Student: The target is a putative HD phosphohydrolase family protein, possibly just one domain of it: MRQMLAALATRGVLTPALALAVWGHDLVYDPRAADNEARSAEVFGAWLAAQGADPALREQVTALILATRHTDPPHTCEEALLVDADLSILGASTSAFDAYDRAIRQEYAHVPWPLYREGRRRVLEGFLERGILYHTPEFALLDVPARLNLRRALQKLH

The starting design is a 63-residue minibinder: MRSEIFEKFQDRFLEELEEFFEDLSNSSDDEDQELLRILKRIFRKHFKGNPRLEKILEKFEDR

This is the structural model for those sequences.
Amino acid sequence: MRQMLAALATRGVLTPALALAVWGHDLVYDPRAADNEARSAEVFGAWLAAQGADPALREQVTALILATRHTDPPHTCEEALLVDADLSILGASTSAFDAYDRAIRQEYAHVPWPLYREGRRRVLEGFLERGILYHTPEFALLDVPARLNLRRALQKLH
Amino acid sequence: MRSEIFEKFQDRFLEELEEFFEDLSNSSDDEDQELLRILKRIFRKHFKGNPRLEKILEKFEDR
């Protein structure tokens, strides 16, 4: 959450809709469900309505939360910014990325190393195989640092 | 049932918001202080009349 908000704010692109969508994206109601983003968009949208939020803002926010499924390419500039901000940790400093990578292992501490290693390897290779990692010019400078971080993380899995 | 869902959601949202504001408020980074200011402005504008949110905003007013 802080990484996404800071990434958007420092680039001068943090809007009310994006800020609220980051919260809606990070609020976990059922982390094991396959439709978490749809559930989050529904509950957060209903809550915004109950608070009297402008209907246009509510519609923007729910569309942005759904964009974090990563099942379709982003359709709007705000969606592309949110998707890129979601991946901004990959292009962080060496120390920030390594802390993030350790936190992932800790979250999956119950998974035996051979299974974790294989699954994590597929995820990291999936990012490196993309022709485009970041969709927006605002995040384009993260591409090289992100690929260096990803390659370093892959080396540790050997 | 709907009231319980909104109550639980609001509790989590406001708790995370307050923790995040606390973290930003304690930071010596100028960018974190600017982020705090931006977020306070957004929440004041769009959530007027939520007394729990207003208490959080008041806690961090002295920045």

What is the site like?

Tutor: It is largely helical and hydrophobic, including the target's L5, L20, W23, L27 and W47, with polar R2 and Q51. The binder presents two helices and a loop. All structures and binding effects here are computed rather than measured. Each variant changes the best binder so far, called the parent.

Student: What does D23E/I38Q/F47L do to binding?

Tutor: Predicted binding strengthens, making this the parent. In helix 1, the longer E23 turns a slight contact with target R2 into a salt bridge. Q38 only grazes the target. Loop residue L47 keeps just target W47 of the phenylalanine's partners. The salt bridge may help, but no change is isolated.

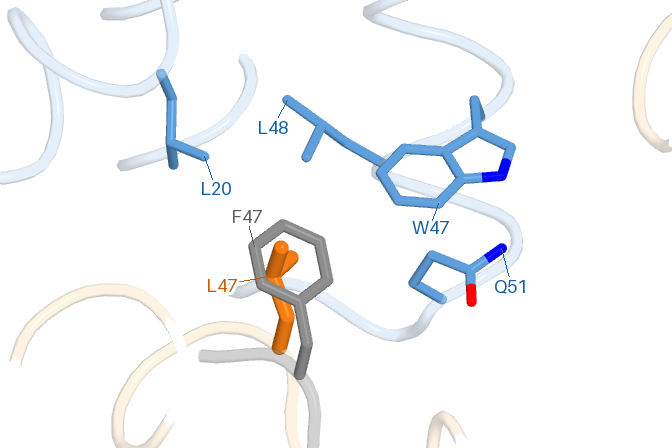
F47L beside target L20, W47, L48 and Q51, with the old side chain gray, the new orange and target residues blue. In every panel, a dashed line is a polar contact in that particular model; the description keeps to bonds found in a majority of the models.

Student: Quick check on F43Y/L47A: gain, loss or wash?

Tutor: A large predicted loss, with no reliable binding pose. The parent's F43, in helix 2, rests on target L20 and W23. Adding a hydroxyl there while trimming L47 may spoil a hydrophobic fit.

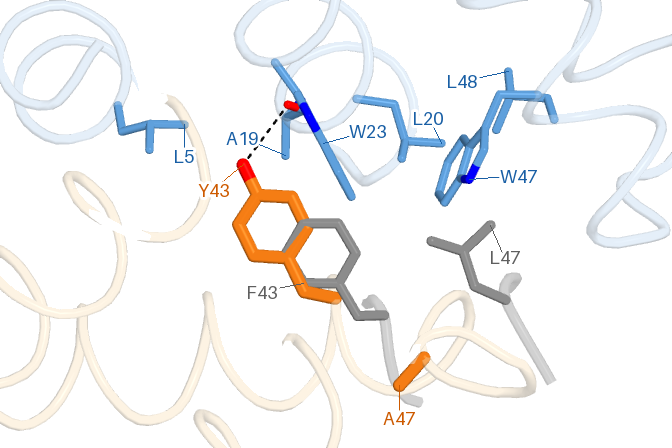
F43Y/L47A near target L20, W23 and W47.

Student: Does Q10V/F13Y reduce affinity?

Tutor: Yes, in the prediction. In helix 1, V10 still touches target W47. Y13 hydrogen-bonds to the target backbone at W23 and G24 but leaves W47, while binder F9 loses target F44 and W47. The new bonds may not repay the lost packing.

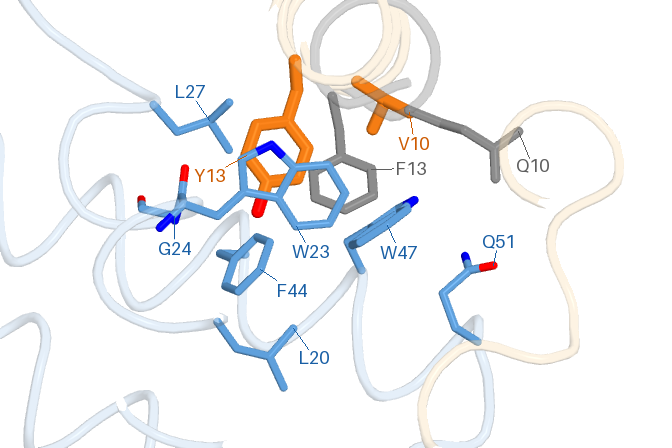
Q10V/F13Y near target W23, G24, F44 and W47.

Student: What follows from F13P/L17Y/I42E?

Tutor: Predicted binding weakens sharply, and no pose is trustworthy. Binder F13 and L17 had covered target W23, and I42 had met target P16. Proline can disrupt helix 1, and glutamate puts charge at a nonpolar contact; either could contribute.

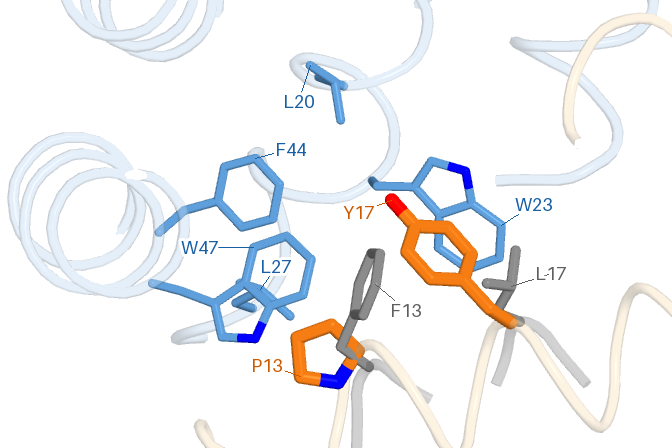
F13P/L17Y near target W23, L27, F44 and W47.

Student: Is L35M/H46I a gain, a loss or a wash?

Tutor: A predicted loss. In helix 2, M35 keeps target L5 and adds A6, while I46 keeps target L57 and trades P16 for L20. These contacts don't explain the decline.

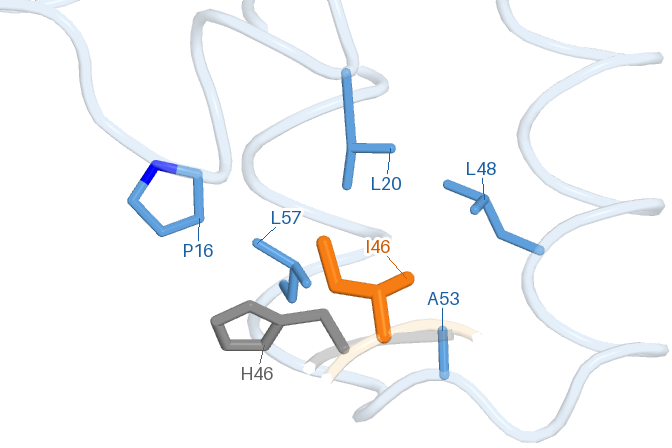
H46I near target P16, L20 and L57.

Student: Does E16I/L47W lower affinity?

Tutor: Yes, predicted affinity falls steeply, with no dependable pose. The parent's E16 lies against target L27, and its L47 against target W47. Tryptophan may be too bulky for the loop, though E16I could also matter.

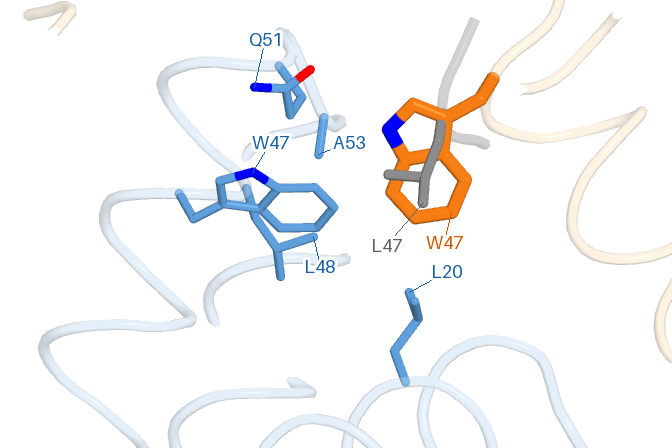
L47W near target L20, W47 and Q51.

Student: How does Q10T/G49N affect binding?

Tutor: It is predicted to strengthen, so both changes are kept. T10 hydrogen-bonds to target W47, where glutamine only packed. In the loop, N49 touches target Q51 and G52 and forms a backbone hydrogen bond with Q51; glycine had no lasting contact. These bonds may outweigh some packing lost elsewhere.

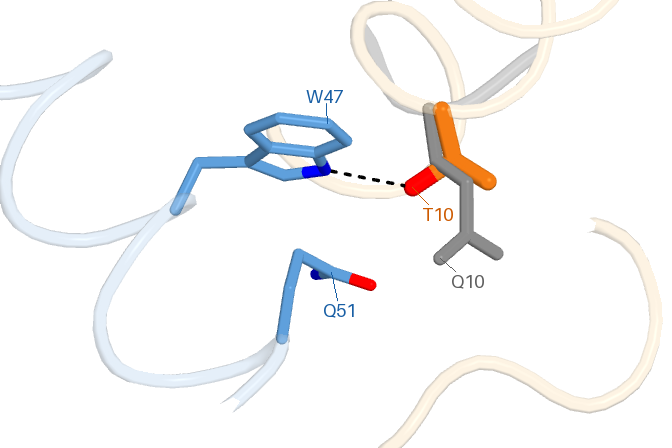
Q10T beside target W47 and Q51.

Student: Gain, loss or wash for F13R/F43G?

Tutor: A loss, as modelled. R13 gains a salt bridge to target D26 and hydrogen bonds to the target backbone, but gives up W47. G43 abandons target L20 and W23. The polar gains apparently cannot replace two aromatic rings.

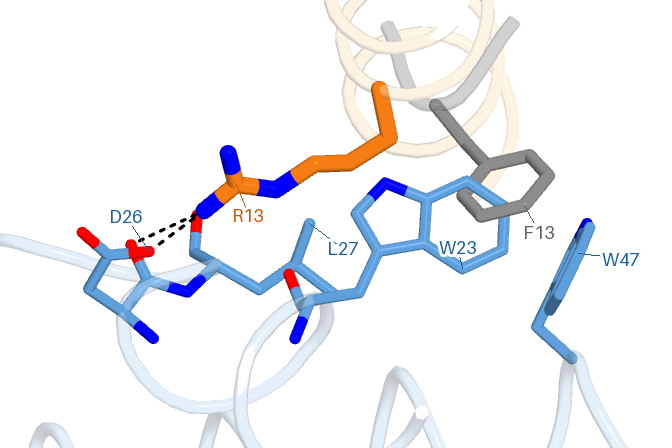
F13R among target W23, D26, L27 and W47.

Student: Does I5V/F9Y/L35M cost affinity?

Tutor: Yes, by prediction. In helix 1, V5 skims target V43 as isoleucine did, while Y9 adds target L27, V28 and F44 to V43 and W47. M35 again adds target A6. Wider contact brings no overall benefit, and the cause is unclear.

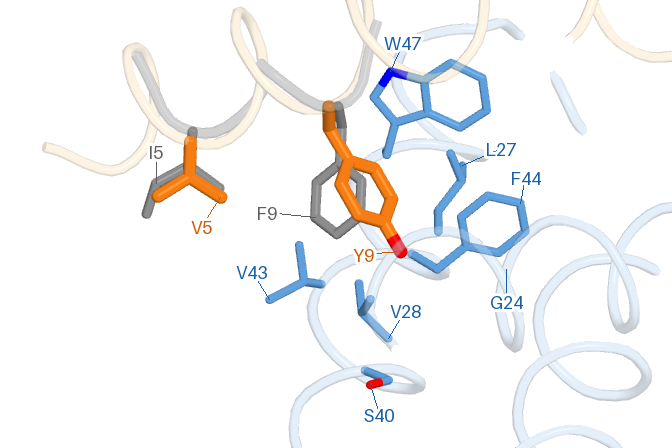
I5V/F9Y near target L27, V28, V43, F44 and W47.

Student: What is the consequence of F6I/T10Y?

Tutor: Much weaker predicted binding. In helix 1, F6 spanned target A46, W47 and A50; I6 reaches only V43. Y10 packs on target W47 but hydrogen-bonds to V43's backbone instead. Losing both the ring and threonine's bond plausibly loosens the hold on W47.

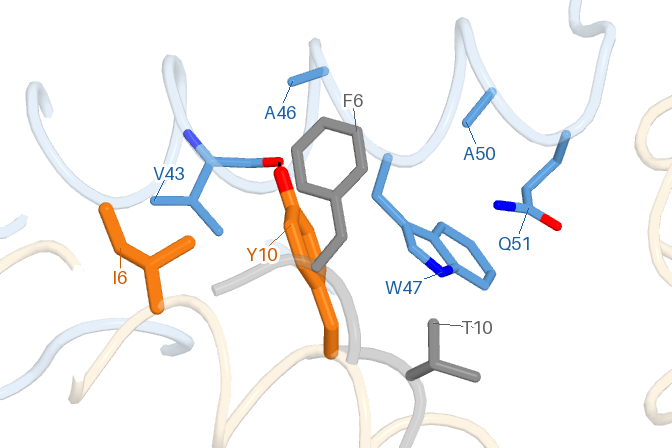
F6I/T10Y near target V43, A46, W47 and A50.

Student: And F13L/F20L: gain, loss or wash?

Tutor: A predicted gain, giving a new parent. L13 keeps target W23, L27 and W47, adds F44, and makes a backbone hydrogen bond to W23. Further along helix 1, L20 leaves target L5 and W23 to lie on M1 and R2. Binder L14 and L24 gain contacts, so smaller side chains may let the helix settle better.

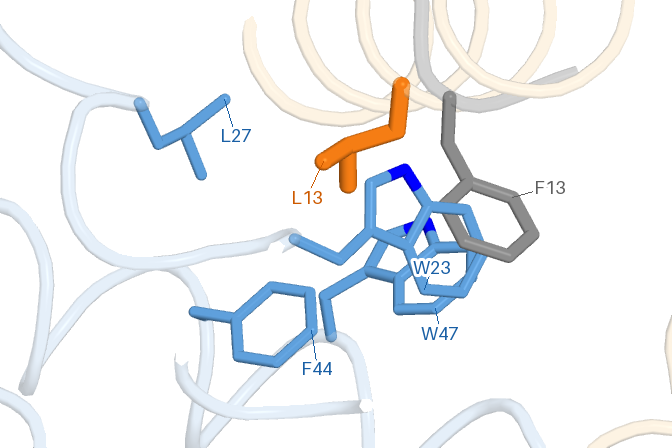
F13L among target W23, L27, F44 and W47.

Student: Does E16Y/L35I reduce affinity?

Tutor: Yes, the predicted drop is large. Y16 packs against target M1, which glutamate only brushed. I35 keeps target A6 but swaps L5 for A9, and binder L14 and Q38 lose contacts. Isoleucine's branching near the backbone may fit poorly here.

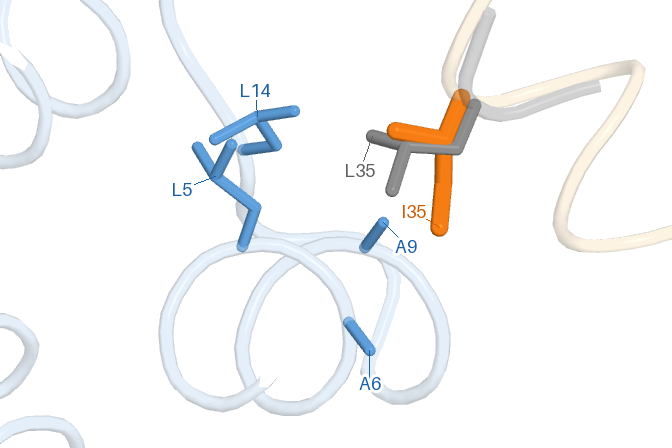
L35I near target L5, A6 and A9.

Student: What happens with E16D/N49M?

Tutor: Predicted binding is about unchanged, so the parent stays. D16 hardly contacts the target. M49 adds target G52 and retains the backbone bond to Q51, which suggests that bond doesn't require asparagine.

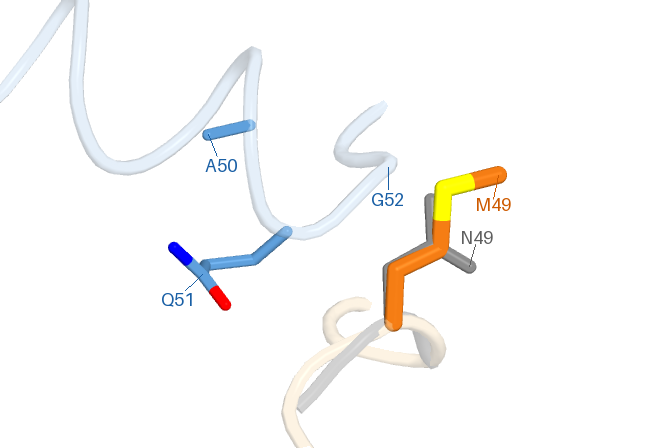
N49M beside target Q51 and G52.

Student: Is L13I/L39A/K48F a gain, a loss or a wash?

Tutor: A large computed loss. I13 keeps all of leucine's partners. However, A39 in helix 2 no longer reaches target L5, and F48 in the loop loses the backbone bond to target Q51. Those two changes are the likelier causes.

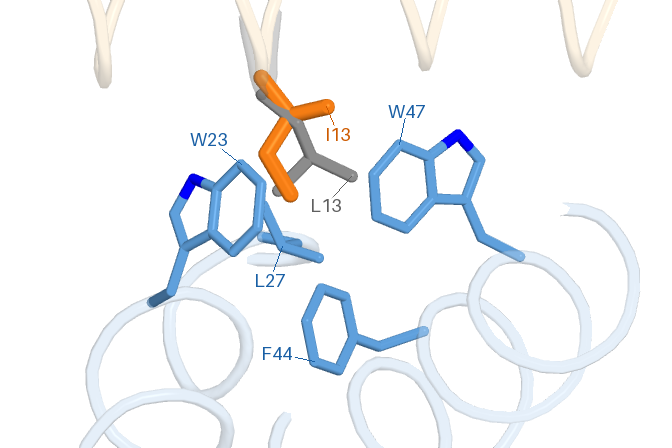
L13I among target W23, L27, F44 and W47.

Student: Does T10M/L24D/L39K weaken affinity?

Tutor: Yes, severely in the prediction, leaving no credible pose. Methionine lacks the hydroxyl that T10 offers target W47. Binder L24 had packed on target R2, and L39 on target L5. Both become charged, and lysine seems especially ill suited beside L5.

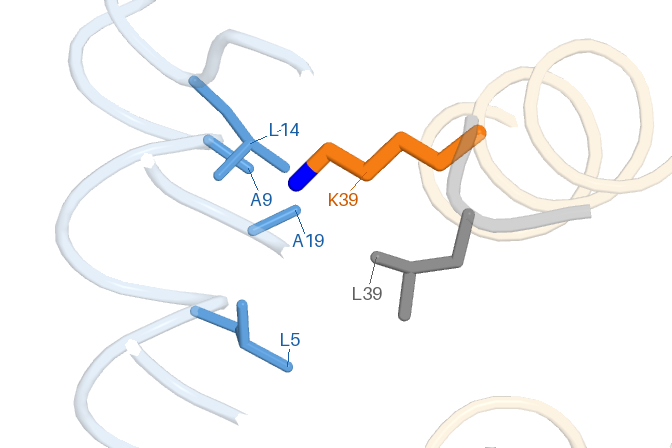
L39K laid onto the parent's pose, near target L5, A9, L14 and A19.

Student: What does R2S/F9V do to binding?

Tutor: Predicted binding strengthens, and both changes stay. Binder position 2 has no stable contact before or after. V9 keeps target L27 and V43 and exchanges V28 for W47, while binder M1 replaces F6 against target A46. A compact side chain may fit better at 9, though R2S could contribute.

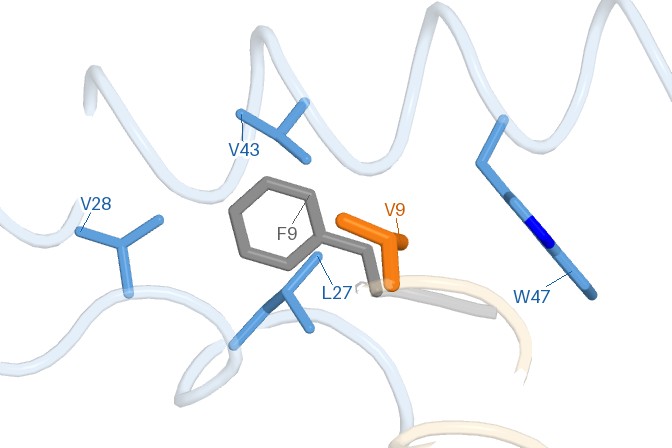
F9V near target L27, V28, V43 and W47.

Student: Which design is best overall?

Tutor: That last variant, with a confidently modelled interface and far better predicted binding than the start. It carries R2S/F9V/Q10T/F13L/F20L/D23E/I38Q/F47L/G49N: MSSEIFEKVTDRLLEELEELFEELSNSSDDEDQELLRQLKRIFRKHLKNNPRLEKILEKFEDR

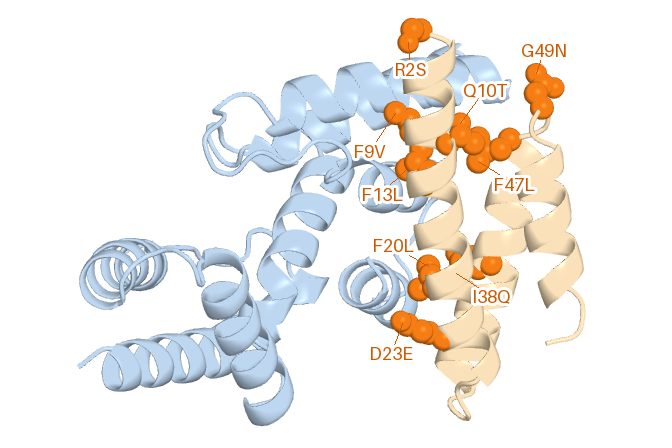
The final complex, target pale blue and binder pale orange, with side chains that differ from the start as orange spheres.

Student: So what does this target want from a binder?

Tutor: The predictions favor hydrophobic side chains of the right size, though changes always came in groups, so each preference is an inference. On binder helix 1, that means phenylalanine at 6, valine at 9 and leucine at 13, 14 and 17, covering the target's W23, L27 and W47 patch. On helix 2, L35 and L39 meet target L5, I42 and H46 meet P16, and F43 meets L20 and W23. Leucine suits loop position 47.

The favored polar contacts are binder T10 to target W47, binder E23 and D32 to target R2, with leucines 20 and 24 alongside, and the backbone of binder 48 and 49 to target Q51.

The predictions argue against proline in helix 1, charge at binder 13, 39 or 42, tyrosine at 9, 10, 13 or 43, and replacing L35. They also disfavor shrinking 39, 43 or 47 to alanine or glycine, or enlarging 47 to tryptophan.